Side-chain substitutions in a minibinder against a YjcQ family protein

The target is a YjcQ family protein from Lysinibacillus.

Target sequence: MVEEKLKLIYKIVNDLERGKQPTNNDYEIDQELFGEMLDIIQLEGLVHGAVVQRAGRENKVMYVQTKNAKVTIPGLNYLKENKPQD

Starting binder sequence: MSHEEAARRLARAQKLSPEEARAEYREMLAELGITDDEYLDDFARNVRELAQKLDVGEEERAEDLAEFFFSYVPFARREAAEAAGEEEDEDDN

Modelled complex:
């Protein structure tokens, strides 16, 4: 579980750094988990400008936008330091 | 209502007072069948929050707010149907 989430975080930040606009389907996860991952990534300062919007009575993730997301200098360092083994 | 019209109305609403913006949101939602004030207030809160999060120019912000609006309507319809007791009958799609 922890290893899987760390791999997911790396992959999302890497895709954003490469200029992609990923969705939850690109990682075979639901939108709620994708939003949680983006929230963590931005809270840790790795990415800025991704949007996660929650709405409704249960405050669930309703809208996600990554087109304007930018990887920060800490995010670049994160990718450098945590690059998976080939 | 077209995406372009929604974007123009949402852009204009950002320049209005909160009460005036709410009235515009009410009309926009009503055109698509959503009249419950709970969803109006939820929508208005989300537009305010989203507009603040979007670090883009005014025109792109309006386009993004329109995208949000058209995503919100099906979401609100689905949630309202569940709250009414019986879920939507998928066979009628």
């Amino acid at each position: 579980m922890v290893e899987e989430k760390l791999k997911l975080i790396y992959k999302i930040v890497n895709d954003l750094e490469r200029g992609k606009q990923p969705t939850n389907n690109d990682y075979e996860i639901d939108q709620e988990l994708f939003g949680e991952m983006l929230d963590i990534i931005q809270l840790e300062g790795l990415v800025h400008g991704a949007v996660v919007q929650r709405a409704g009575r249960e405050n669930k993730v309703m809208y996600v936008q990554t087109k304007n997301a930018k990887v920060t200098i800490p995010g670049l360092n994160y990718l450098k330091e945590n690059k998976p083994q080939d | 209502m077209s995406h372009e019209e929604a974007a123009r109305r949402l852009a204009r609403a950002q320049k209005l007072s909160p009460e005036e913006a709410r009235a515009e949101y009410r009309e926009m939602l009503a055109e698509l069948g959503i009249t419950d004030d709970e969803y109006l207030d939820d929508f208005a809160r989300n537009v305010r929050e989203l507009a603040q999060k979007l670090d883009v120019g005014e025109e792109e912000r309006a386009e993004d707010l329109a995208e949000f609006f058209f995503s919100y309507v099906p979401f609100a319809r689905r949630e309202a149907a569940e709250a009414a007791g019986e879920e939507e009958d998928e066979d009628d799609n």

All structures and binding changes described here are computed rather than measured.

(1) The first variant carries Y72T in binder helix 4, where the tyrosine rests against target M62. Under this substitution, interaction with the target is predicted to be disfavoured, and the starting design remains the running best. Threonine still reaches M62, and contacts elsewhere are both gained and lost. The small, branched side chain may cover the methionine less well than an aromatic ring does.

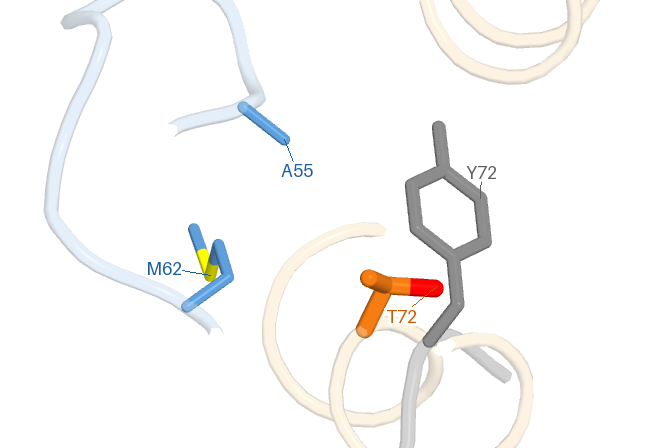
Y72T beside target A55 and M62, with the old side chain in gray, the new one in orange and target residues in blue. Dashes in these pictures mark polar contacts in a single prediction; the text counts only contacts that most of the models share.

(2) F68M replaces a helix 4 phenylalanine that lies against target Q53, M62 and Y63. The substitution pushes predicted binding upward and is carried forward. Methionine keeps M62 and Y63 but leaves Q53, while binder N46, S71 and F75 gain contacts with target M62, Y63 and K60, respectively. A flexible hydrophobic chain may let its neighbours settle more closely onto the target strands.

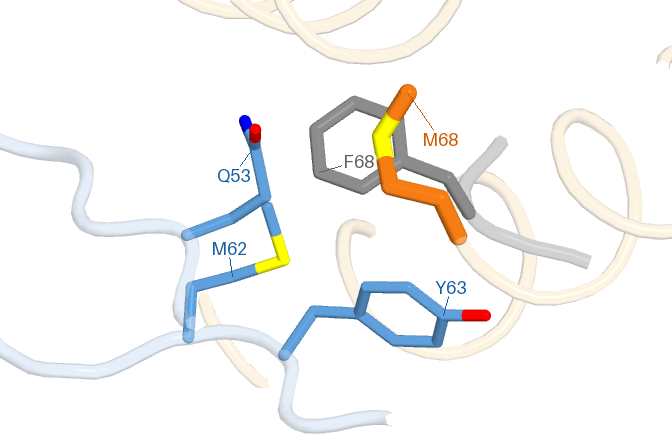
F68M with target Q53, M62 and Y63.

(3) F75Q alters a helix 4 ring that spans target A55, G56, K60 and M62. With glutamine in place, predicted binding falls sharply, and the variant is set aside. Of these partners only M62 remains, and binder L50 also loses target V51. A polar amide is probably a poor substitute for a broad nonpolar face on this surface.

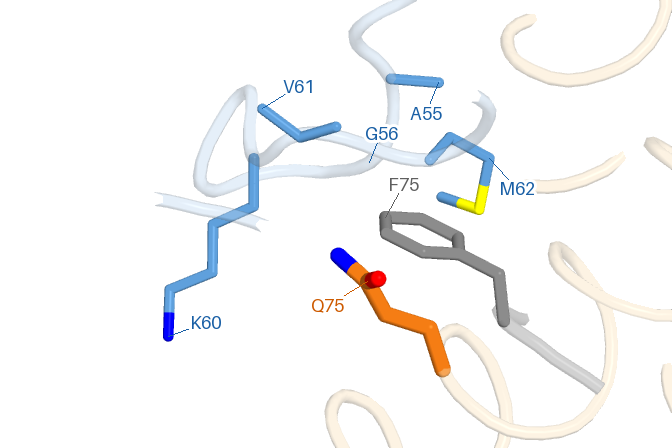
F75Q with target A55, G56, K60, V61 and M62.

(4) D42L changes a helix 3 aspartate that touches target A55 and hydrogen-bonds to the backbone of target G56. The substitution is notable because it severely impairs predicted binding, so aspartate stays. The variant cannot be placed on the target with confidence, leaving its contacts unknown. A leucine side chain cannot form the hydrogen bond, which plausibly anchors the binder to this loop.

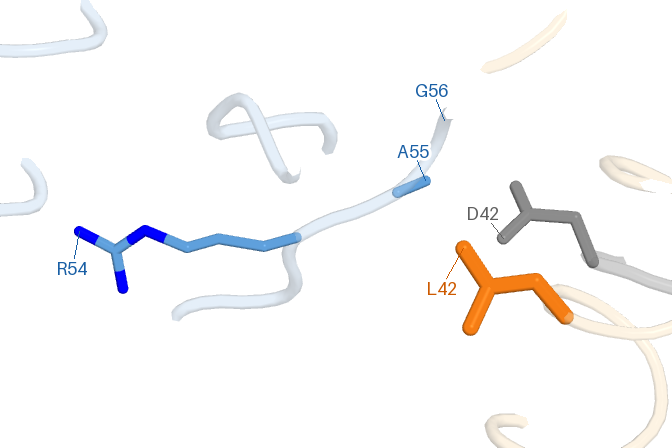
D42L, laid onto the earlier design's pose, with target R54, A55 and G56.

(5) M68I exchanges the helix 4 methionine that sits against target M62 and Y63. This binder is predicted to be much looser than the running best, which keeps methionine. Isoleucine retains both partners and adds target Q53, so lost contacts do not explain the result. Shape may matter more: isoleucine and phenylalanine both touch Q53, and both are less adaptable than unbranched methionine.

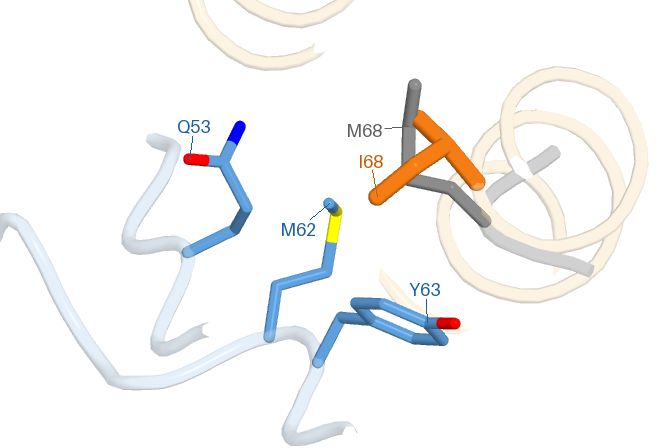
M68I with target Q53, M62 and Y63.

(6) F75L puts an aliphatic side chain in place of the binder ring covering target A55, G56, K60 and M62. Under this variant, interaction is expected to be strongly disfavoured, and phenylalanine is retained. Like glutamine, leucine reaches only M62. Binder E67 also loses its hydrogen bond to target Y63, and binder R78 comes near the like-charged target K60. Hydrophobicity alone appears insufficient without the reach of the ring.

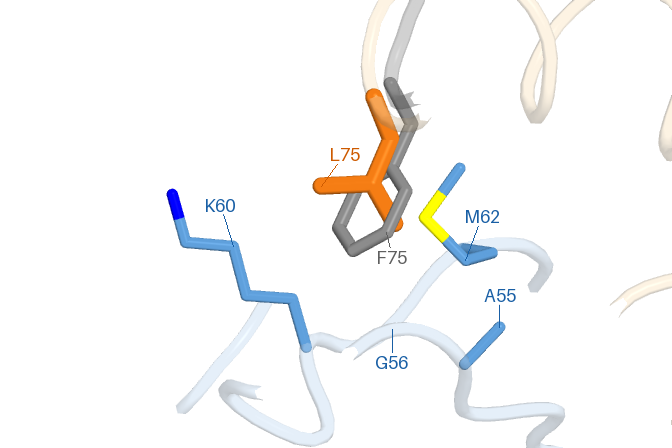
F75L, with the old binder laid onto the new pose, beside target A55, G56, K60 and M62.

(7) E60F replaces a helix 4 glutamate that only grazes target K67 and N68. In essence, the substitution moves predicted binding in neither direction, and it is not adopted. Phenylalanine merely brushes K67, although binder N46 and Y72 gain contacts elsewhere. The position seems too peripheral for a large hydrophobic group to find much to cover.

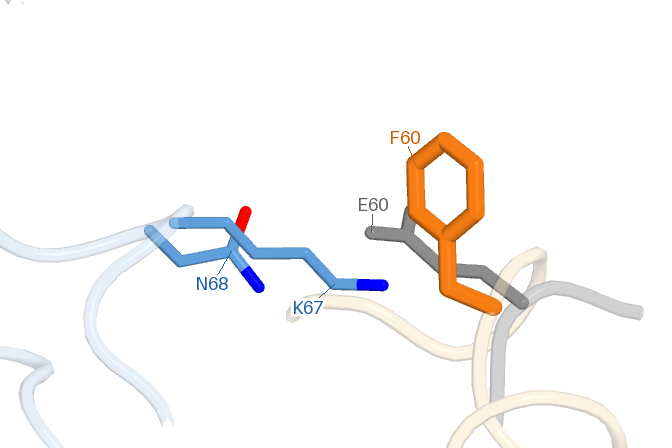
E60F with target K67 and N68.

(8) K53S shortens a helix 3 lysine that hydrogen-bonds to target Q53. With serine in place, modelled binding stays about level, and the running best is unchanged. Serine makes no lasting contact with the target, while binder N46 comes to rest against Q53. The lysine's bond may be worth little, as is common for polar contacts that compete with water.

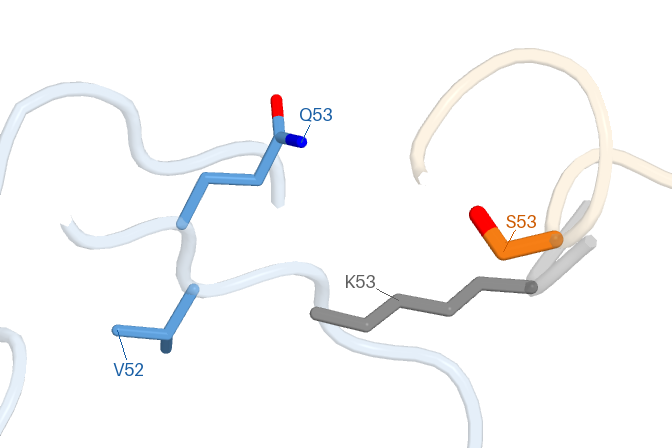
Binder K53S with target V52 and Q53.

(9) R45A truncates a helix 3 arginine that hydrogen-bonds to the backbone of target R54. The variant is of interest because it hardly moves predicted binding; it is not carried forward. Alanine has no stable partner, and binder K53 also loses its bond to target Q53, which binder L50 now touches. The arginine's bond appears dispensable.

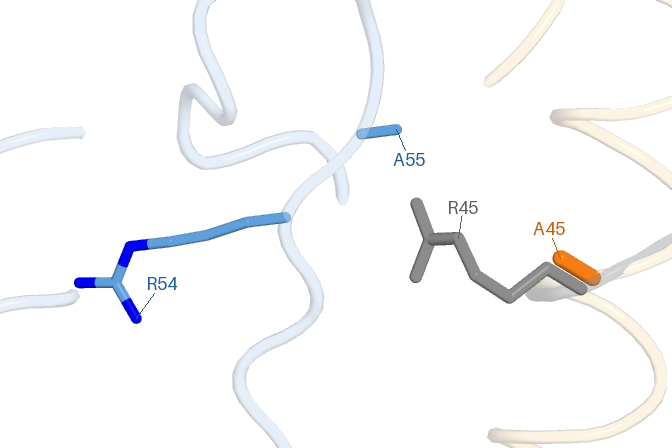
R45A with target R54 and A55.

(10) E79S replaces a helix 4 glutamate in only marginal contact with target G56, R57 and K60. The resulting binder is predicted to be far looser than the running best and is discarded. No reliable bound arrangement emerges, and the glutamate's sparse contacts do not account for so large an effect. Its negative charge may complement R57 and K60 at a distance.

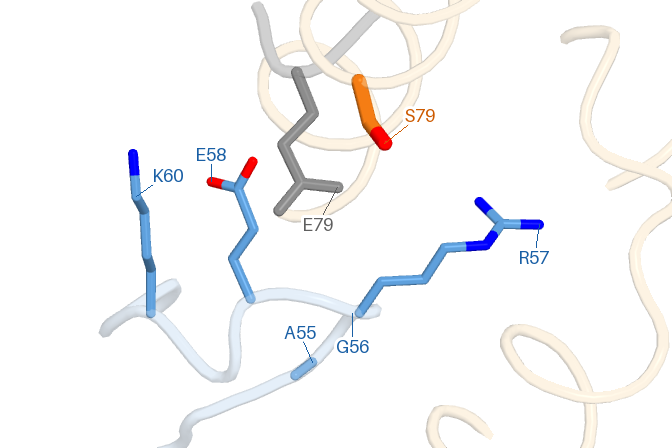
E79S with target A55, G56, R57, E58 and K60.

(11) S71A removes the hydroxyl from a helix 4 serine lying against target Y63. Under this substitution, interaction is predicted to be favoured, and S71A joins F68M in the running best. Alanine keeps the Y63 contact and binder Y72 gains target A55, although binder E82 loses a salt bridge to target K60. A methyl group probably suits the aromatic surface better, and alanine also tends to stabilise helices.

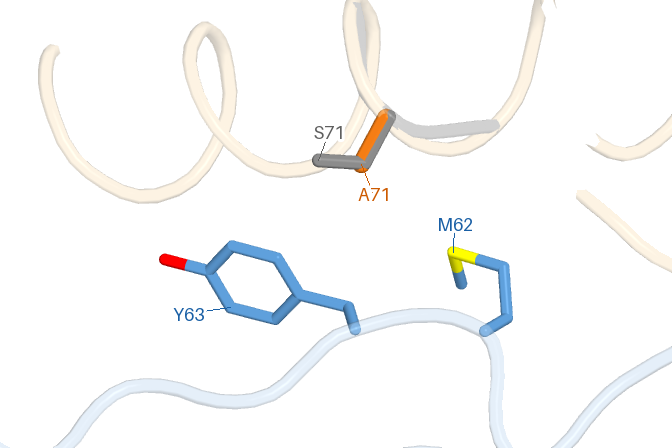
S71A with target M62 and Y63.

(12) D42L is now made in the binder carrying S71A, where the aspartate still touches target A55 and bonds to the backbone of target G56. The substitution drives predicted binding steeply downward and is dropped. Once more, the variant has no dependable placement on the target. The same result in two backgrounds supports the inference that this loop needs a polar partner.

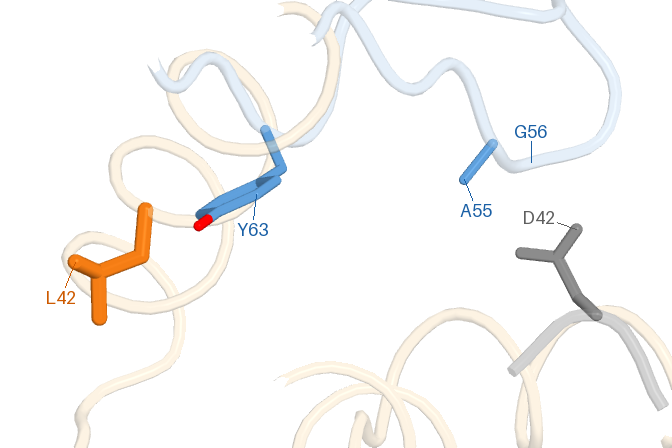
D42L, laid onto the earlier design's pose, with target A55, G56 and Y63.

(13) E79Y introduces an aromatic ring where the binder's glutamate lightly skims target G56 and R57. With tyrosine in place, computed binding falls a long way, so glutamate is kept. The ring lies against G56, but binder K53 loses its bond to target V52, and binder E67 and Y72 lose packing against target Y63 and A55, respectively. Since small and large neutral replacements both fare badly, the missing charge is a plausible common cause.

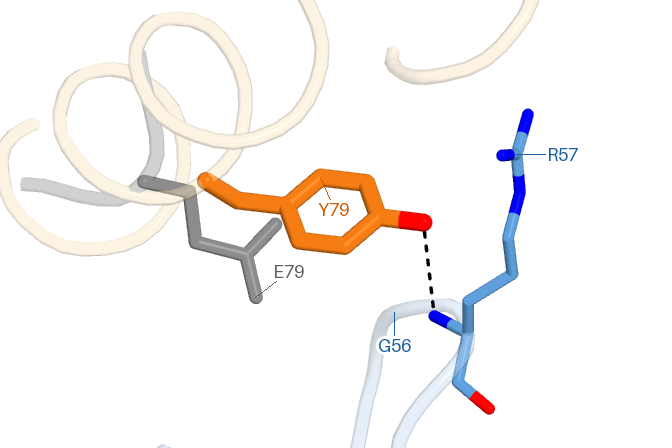
E79Y with target G56 and R57.

(14) R45N places a short amide at the helix 3 position where arginine bonds to the backbone of target R54. The variant is informative in that it leaves predicted binding about where it was, and the running best stands. Asparagine holds no persistent target contact, and the remaining contacts are unchanged. Together with R45A, this suggests that the bond contributes little.

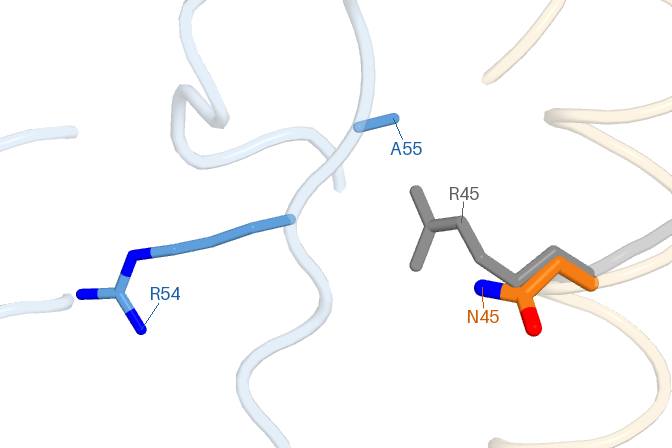
R45N with target R54 and A55.

(15) K53L replaces the helix 3 lysine, which in the running best hydrogen-bonds to target Q53 and the backbone of target V52. This binder is expected to be roughly on par with the running best and is not taken forward. Leucine only brushes target V51; binder E49 gains a bond to Q53, and binder E38 loses packing against target R57. As with serine, a neighbour may compensate for the missing lysine.

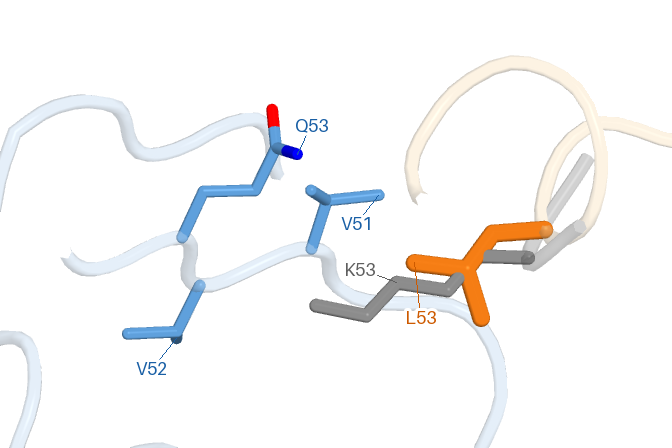
Binder K53L with target V51, V52 and Q53.

(16) A71G removes the helix 4 methyl group that rests on target Y63. Under this variant, interaction is predicted to be heavily disfavoured, and alanine is retained. Glycine makes only faint contact with target Q53 and Y63. The cost probably reflects both the lost packing and glycine's tendency to loosen a helix, consistent with serine falling between glycine and alanine.

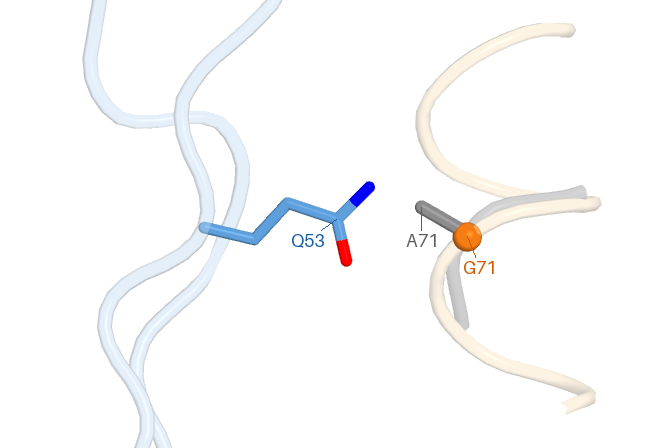
A71G, with the old binder laid onto the new pose, beside target Q53.

The best design overall combines F68M and S71A. It is predicted to bind far better than the starting design, and its interface is modelled with confidence.

Final binder sequence: MSHEEAARRLARAQKLSPEEARAEYREMLAELGITDDEYLDDFARNVRELAQKLDVGEEERAEDLAEMFFAYVPFARREAAEAAGEEEDEDDN

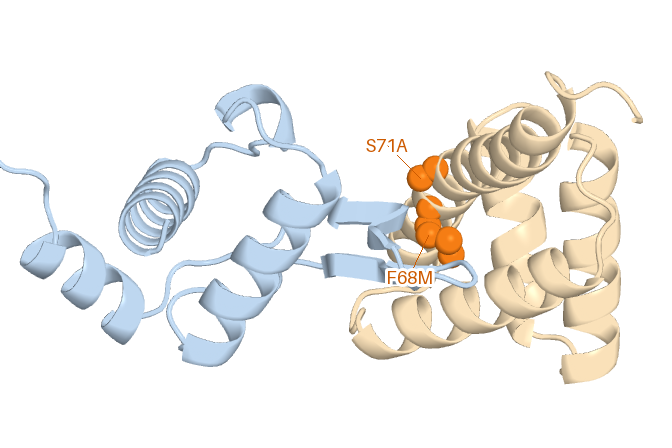
The whole final complex, with the target in pale blue, the binder in pale orange and the side chains that differ from the start as orange spheres.

Against this target, the predictions favour a closely fitted, largely nonpolar face on binder helix 4, centred on target M62 and Y63. They prefer flexible methionine to phenylalanine or isoleucine at binder position 68, alanine to serine or glycine at 71, and tyrosine to threonine at 72. At 75 they favour phenylalanine, whose ring extends to target A55, G56 and K60, which neither leucine nor glutamine reaches.

Beside the target loop containing G56 and R57, the predictions favour acidic binder residues: D42 for its bond to the target backbone, and E79, perhaps for its charge. Binder positions 45, 53 and 60 tolerate the replacements tried without benefiting from them. Binder E38, N46, L50, D64 and E67 also contact the target, but no variant tests their importance. The changes to avoid, on these predictions, are neutral replacements at binder positions 42 and 79, loss of the rings at 72 and 75, β-branching at 68 and glycine at 71.